Researcher: The target is the FDX-ACB domain of the phenylalanine-tRNA ligase beta subunit from the Wolbachia of Brugia malayi. Where does our 89-residue minibinder sit on it?

Target: YKHQSVKRDFAFIVNRDVEVGKIINMVKKSSELITEVFVFDVYHGNNMEPNKMSIALSVTFCSPTHTLIEEEIQKESSAIVNLVHKNTGGILR

Starting binder: SFEDYLQGKLRSGMSFSQIFDEIEDKSRQSNDFLRDYIAYLETKVERNKARKEAHKYDSFWADVYSDSEEGFQDRANNAKRLLEENLAQ

In silico complex, binder last:
Amino acid sequence: YKHQSVKRDFAFIVNRDVEVGKIINMVKKSSELITEVFVFDVYHGNNMEPNKMSIALSVTFCSPTHTLIEEEIQKESSAIVNLVHKNTGGILR
Amino acid sequence: SFEDYLQGKLRSGMSFSQIFDEIEDKSRQSNDFLRDYIAYLETKVERNKARKEAHKYDSFWADVYSDSEEGFQDRANNAKRLLEENLAQ
């Protein structure tokens, strides 16, 4: 890469019946600016509804043509949140 | 390693319920697997504890990492109890 990558973490609450690989692939394919999606934590806490899980994912953004500015990263981040919600009902924590 | 196993399952299209059911089954069948799982969980406790400290002035992320630390600790405690049961027969 000629330009610096940027990482952003997201924590979603999803139903336990959600297929995690579909979330990873869906987010990865949603934008040419996304180079990596990595789930770094999965857990269920006692303070959480029994049918819910938390996932933490790290998304790496990089443009082949320019250094991304915060406005572009925020736009991509909002699109990720909307995409996960629309397709899984997952809620950003 | 357990982390490689888990990443493979997360990418496989399995649900959380299916993944955790499989972890449970394997933990009951193999103490070696269960010891690897416990080591993974303890590593996650320490990593989330470190992330919480690193973000202590960002109340949102500090809370996220604190909840993760507790969740991993609870799982580690339960897995250790299972190992004690397995060894006691």

Modeller: Its four helices meet the target's strands, neighbouring loops and one end of a helix. Every structure and effect on binding here is a computational judgement from a predicted interface, not a measurement.

Researcher: What does Phe60→Tyr do? In binder helix 4, the phenylalanine rests against target Arg93.

Modeller: It gives a large predicted gain and becomes the working design. Tyrosine keeps the packing and adds a hydrogen bond to Arg93's backbone, so its hydroxyl probably anchors a ring that already fits.

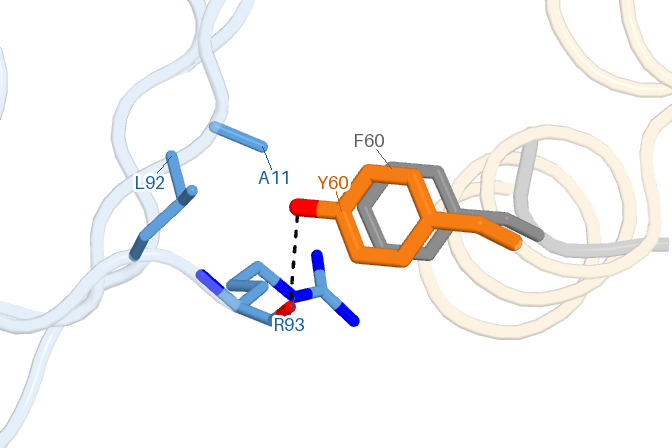
Phe60→Tyr, with the old side chain gray, the new one orange, and target Ala11, Leu92 and Arg93 blue. Throughout, dashed lines are the polar contacts of just the one model drawn; the text counts only contacts that most of the models share.

Researcher: And Gln7→Ile + Tyr65→Asn? Gln7, in helix 1, touches target Phe38 and hydrogen-bonds to the Val39 backbone; Tyr65, in helix 4, bonds to target Asp9.

Modeller: This candidate scores far below the working design and has no reliable placement on the target. Isoleucine cannot make glutamine's hydrogen bond, and asparagine may not reach Asp9, but either could be responsible.

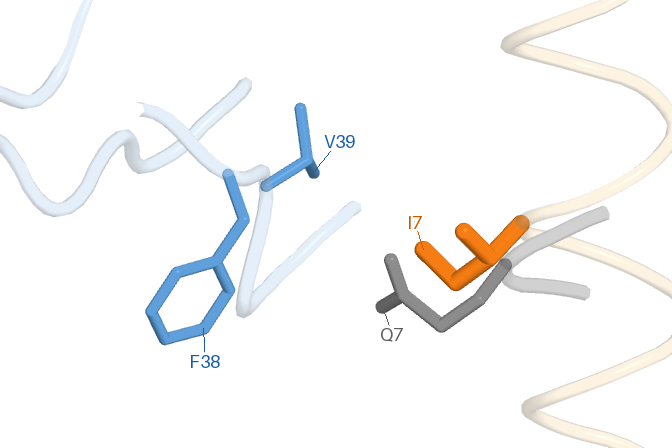
Gln7→Ile beside target Phe38 and Val39.

Researcher: Leu10, in helix 1, lies against target Val20, Val39 and Val42. What about Leu10→Lys?

Modeller: It is predicted to bind much worse. No dependable complex emerges, probably because burying a charge among three valines is costly.

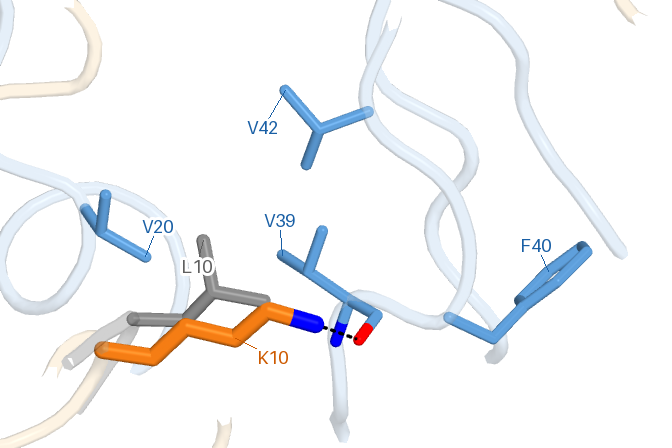
Leu10→Lys with target Val20, Val39, Phe40 and Val42.

Researcher: Asp67, in helix 4, forms a salt bridge with target Arg93. How does Asp67→Ile fare?

Modeller: It brings a large predicted loss, and the binder's position becomes uncertain. Isoleucine offers the arginine no counter-charge, which suggests that the salt bridge matters.

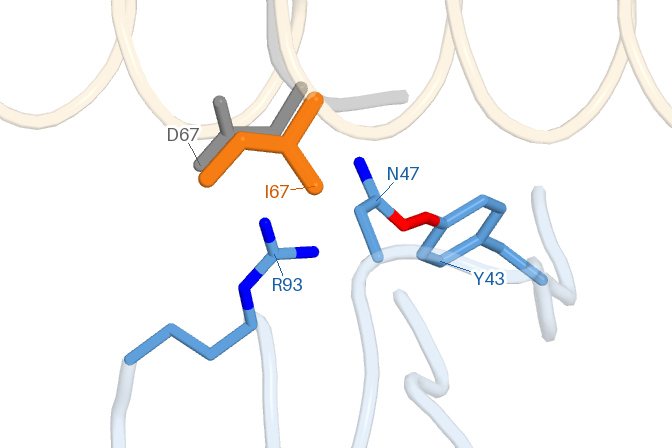
Asp67→Ile near target Tyr43, Asn47 and Arg93.

Researcher: What about Leu6→Tyr in helix 1, where the leucine only grazes target Val42?

Modeller: That scores far below the working design. Tyrosine does pack against Val42, but binder Arg11 loses its contact with target Ile24 and its bond to the Val37 backbone. The bigger ring may nudge helix 1 out of place.

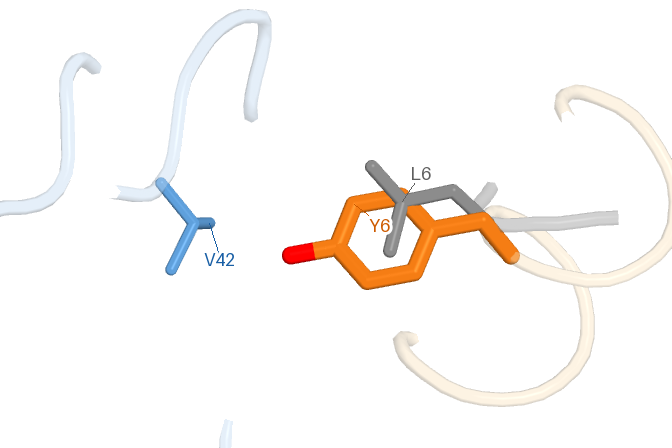
Leu6→Tyr next to target Val42.

Researcher: Phe16, in helix 2, nestles among target Val14, Arg16, Val20, Val42, Met53 and Ile55, and pairs backbones with Arg16. What does Phe16→Tyr give?

Modeller: A predicted gain, which is carried forward. Tyrosine shifts toward target Tyr43 and His44, hydrogen-bonding to the latter's side chain and backbone, while its own backbone gains a bond to target Val18. Either the new side-chain bonds or the fuller backbone pairing could explain the gain.

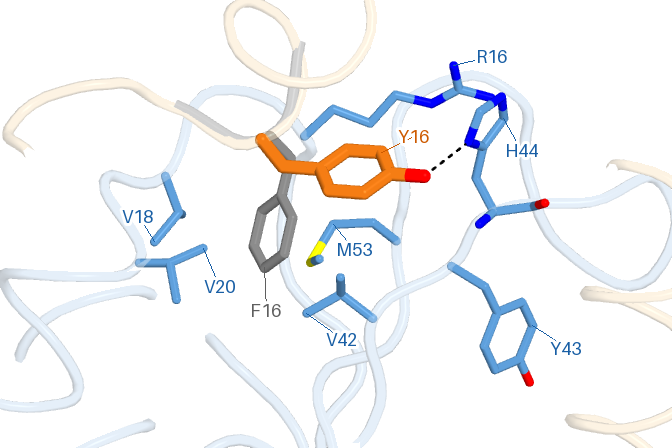
Phe16→Tyr among target Arg16, Val18, Val42, Tyr43, His44 and Met53.

Researcher: And Ser15→Arg, in the binder loop where serine touches target Asp17?

Modeller: It scores about level, so Ser15 stays. Arginine touches both Asp17 and Val18 on the target without forming a salt bridge, and binder Tyr16 loses its backbone bond to target Arg16. These changes may cancel.

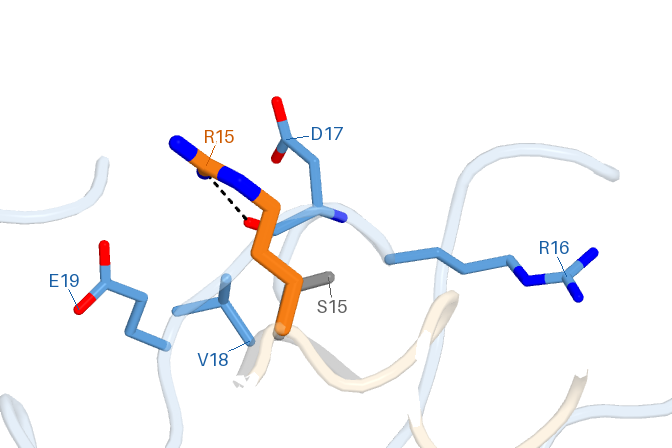
Ser15→Arg alongside target Arg16, Asp17, Val18 and Glu19.

Researcher: Ser17, in helix 2, leans on target Arg16 and hydrogen-bonds to its backbone. What happens with Ser17→Asp?

Modeller: The predicted loss is large. Aspartate makes a salt bridge with Arg16, but binder Tyr16 loses its backbone bonds to target Arg16 and Val18 and its contact with Tyr43. The charge pair apparently cannot repay that disruption, and nearby target Asp17 may also repel the new acid.

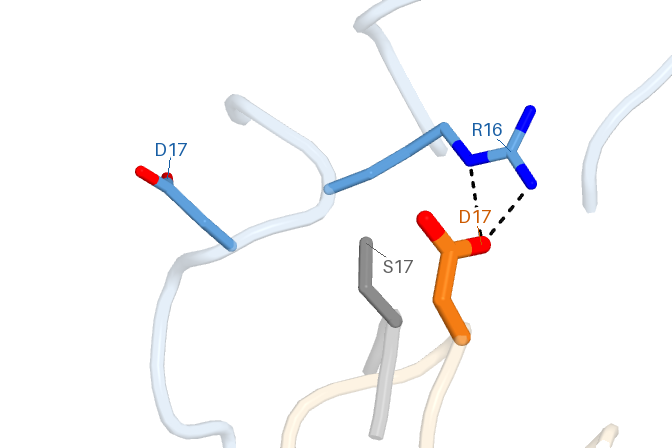
Ser17→Asp beside target Arg16 and Asp17.

Researcher: How about Tyr16→His + Phe72→Asn? Binder Tyr16 reaches from target Arg16 to His44, while Phe72, in helix 4, covers target Asp41, Val42 and Tyr43.

Modeller: The pair is predicted to bind far worse, with no trustworthy bound arrangement. Both substitutions replace large rings with smaller polar groups, plausibly weakening the packing, though their effects cannot be separated.

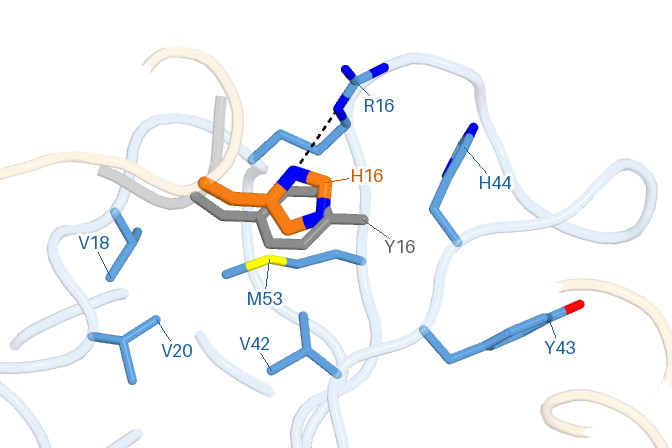
Tyr16→His among target Arg16, Val42, Tyr43, His44 and Met53.

Researcher: What does Gln7→Met do, given that glutamine's contacts with target Phe38 and the Val39 backbone?

Modeller: It scores far below the working design and leaves the docking unresolved. Methionine is similar in length but lacks the amide, so the hydrogen bond to Val39 is probably important. That also fits the Ile7 candidate.

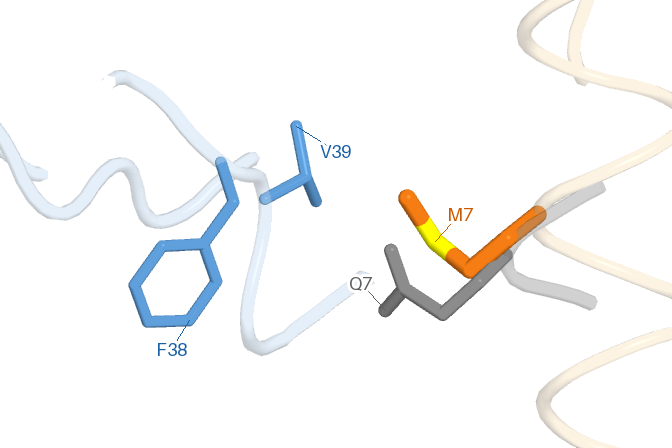
Gln7→Met beside target Phe38 and Val39.

Researcher: And Phe20→His + Ser68→Trp? Phe20, in helix 2, touches target His44; Ser68, in helix 4, meets target Tyr43 through packing and a backbone hydrogen bond.

Modeller: Together they bring a large predicted loss. Tryptophan spreads over target Ala11, Tyr43, Ser54 and Ala56, while histidine merely brushes target Arg16, and binder Tyr16 loses its bonds to His44. Crowding at 68 or poorer packing at 20 could be the cause.

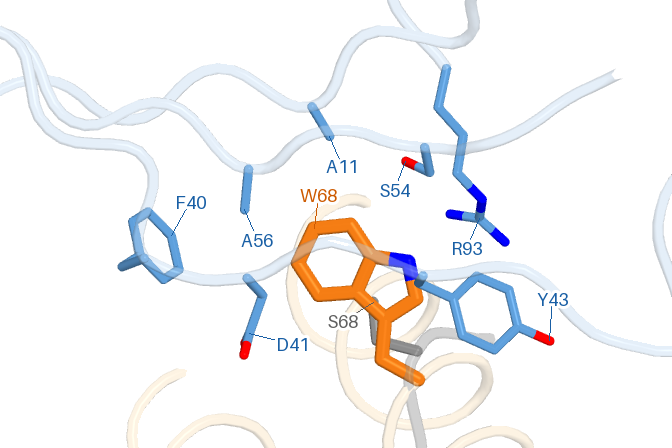
Ser68→Trp with target Ala11, Tyr43, Ser54 and Ala56.

Researcher: Binder Tyr16 bonds to target His44 and rests on Val42, Tyr43 and Met53. What about Tyr16→Leu?

Modeller: Predicted binding is essentially unchanged, and the working design keeps tyrosine. Leucine gives up the His44 bonds but retains the backbone pairing with target Arg16 and Val18 and packs against Val20 and Met53. Binder Phe20 moves back onto target Val42 and Met53, so hydrophobic packing seems able to replace those polar bonds.

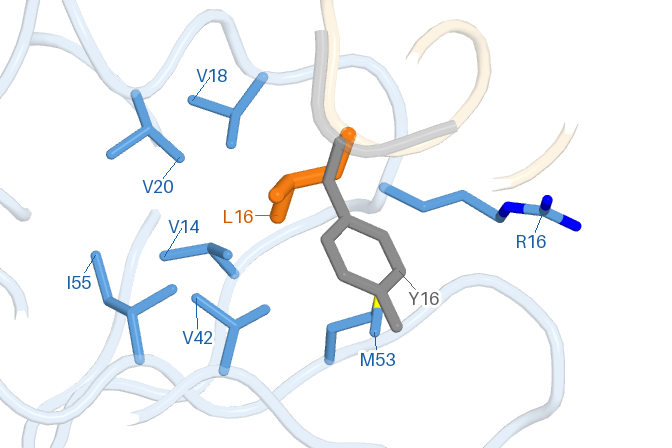
Tyr16→Leu among target Arg16, Val18, Val20 and Met53.

Researcher: And Tyr16→Leu + Arg75→Met? Like Tyr16, binder Arg75 in helix 4 both touches and hydrogen-bonds to target His44.

Modeller: This candidate scores above the working design and replaces it. Leucine sits much as before, and methionine lies against target Tyr43 and His44. Since Leu16 alone is neutral, Met75 appears to supply the gain in this background, perhaps because a flexible, uncharged chain suits those rings.

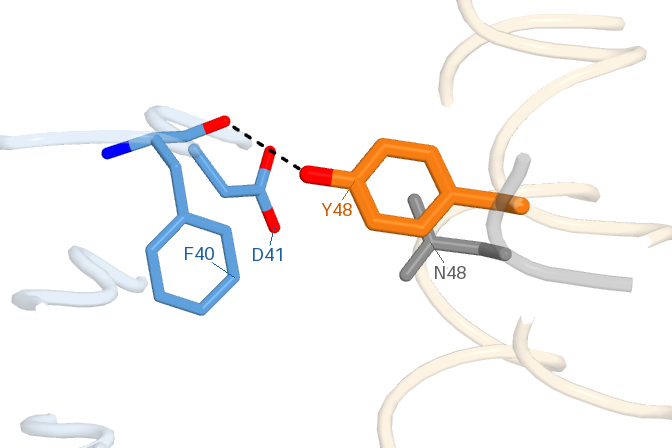
Asn48→Tyr near target Phe40 and Asp41.

Researcher: Set that pair aside for a moment, because Asn48→Tyr precedes it and is compared with the design still carrying Tyr16 and Arg75. Asn48, in helix 3, hydrogen-bonds to target Asp41. How does it fare?

Modeller: It is predicted to bind much worse, with no convincing complex. The bulky ring probably cannot reproduce asparagine's short bond to Asp41.

Researcher: On that same Tyr16 design, what about Val64→Gln in helix 4, where valine touches target Arg93?

Modeller: It gives a large predicted loss and no settled placement. A compact nonpolar side chain may fit here better than a longer polar one, though the contacts say little more.

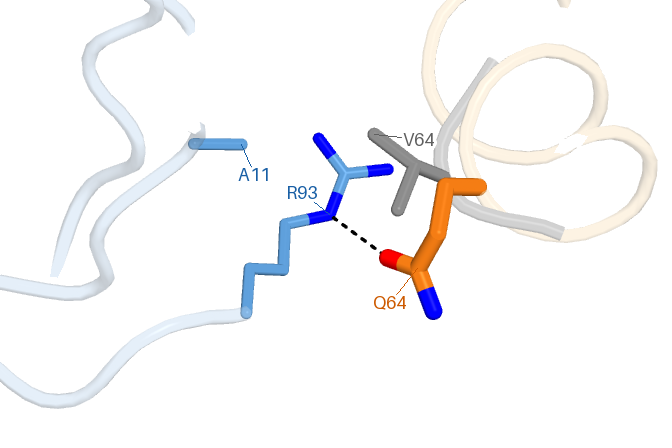
Val64→Gln near target Ala11 and Arg93.

Researcher: So what is carried forward after Tyr16→Leu + Arg75→Met?

Modeller: The working design has Leu16, Tyr60 and Met75, and keeps Asn48 and Val64.

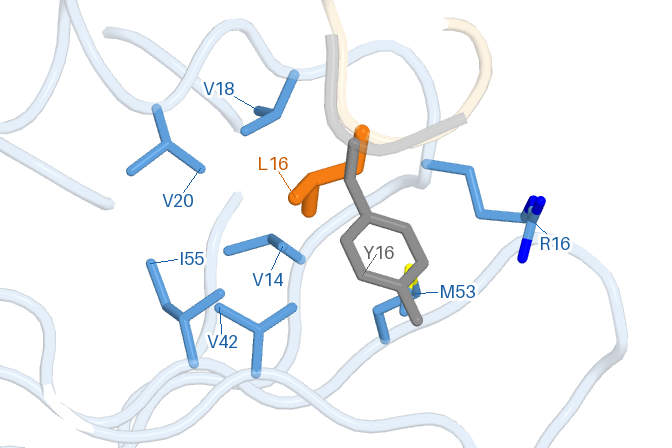
Tyr16→Leu, from the pair with Arg75→Met, among target Arg16, Val18, Val20 and Met53.

Researcher: What does Asn78→Arg do to that design? In helix 4, the asparagine only skims target Asn46.

Modeller: It scores about the same and is not kept. Arginine hydrogen-bonds to Asn46, but at the interface's rim such a bond may be worth little more than one to water.

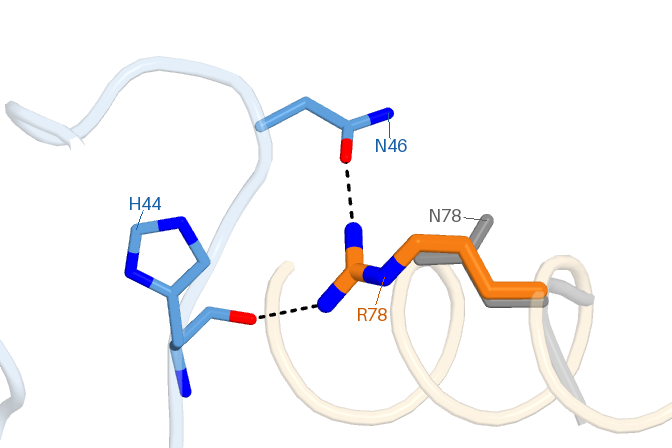
Asn78→Arg near target His44 and Asn46.

Researcher: And Ser17→Arg + Ser68→Ala? Ser17 holds the backbone of target Arg16, and Ser68 touches target Tyr43.

Modeller: There is no clear predicted change, so both serines stay. Arginine preserves the backbone pairing and trades serine's side-chain bond for a salt bridge with target Asp17. Alanine still touches Tyr43 and adds a backbone hydrogen bond. Both seem tolerated, although opposing effects could be hidden.

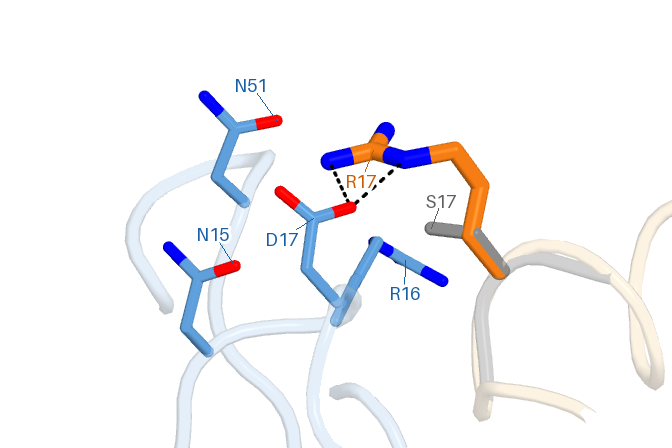
Ser17→Arg alongside target Asn15, Arg16, Asp17 and Asn51.

Researcher: Binder Tyr65 now makes only glancing contact with target Asp9. What about Tyr65→Phe?

Modeller: It scores level with the working design, which stays as it is. Phenylalanine just grazes target Phe40, suggesting that the hydroxyl contributes little here.

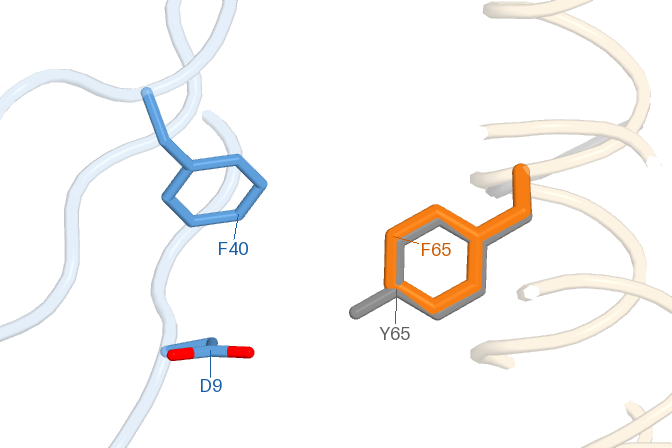
Tyr65→Phe near target Asp9 and Phe40.

Researcher: Which design comes out best overall?

Modeller: The one with Phe16→Leu + Phe60→Tyr + Arg75→Met relative to the start. It is predicted to bind far better, with a confidently modelled interface.

Its sequence: SFEDYLQGKLRSGMSLSQIFDEIEDKSRQSNDFLRDYIAYLETKVERNKARKEAHKYDSYWADVYSDSEEGFQDMANNAKRLLEENLAQ

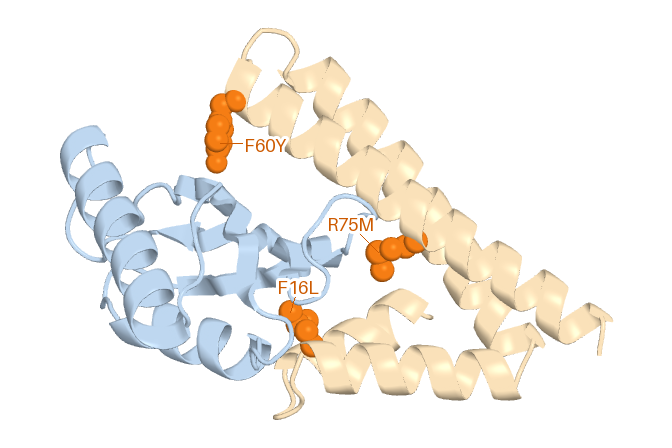
The final complex, with the target pale blue, the binder pale orange and side chains that differ from the start as orange spheres.

Researcher: What does this target want from a binder?

Modeller: The predictions favor hydrogen bonds to its backbone, backed by snug hydrophobic packing. In helix 1, that means the Gln7 amide on target Val39, Arg11 reaching target Val37, and nonpolar Leu10 among the valines. Binder positions 16 and 17 should keep their backbone pairing with the target's Arg16 to Val18 loop, with leucine or tyrosine at 16 and Phe20 packing nearby.

Target Asp41 is met by binder Lys44, Asn48 and Arg51, of which only Asn48 is varied here. Around target Arg93, the predictions favor binder Tyr60's hydroxyl, Asp67's negative charge and compact Val64. Binder Phe72 and Met75 provide nonpolar cover for the target from Asp41 to His44.

They disfavor lysine at binder position 10, aspartate at 17, bulky rings at 6 or 48, and nonpolar replacements at 7 or 67. Extra contacts at the rim bring little predicted benefit, and a new contact that displaces existing backbone bonds can accompany a large predicted loss.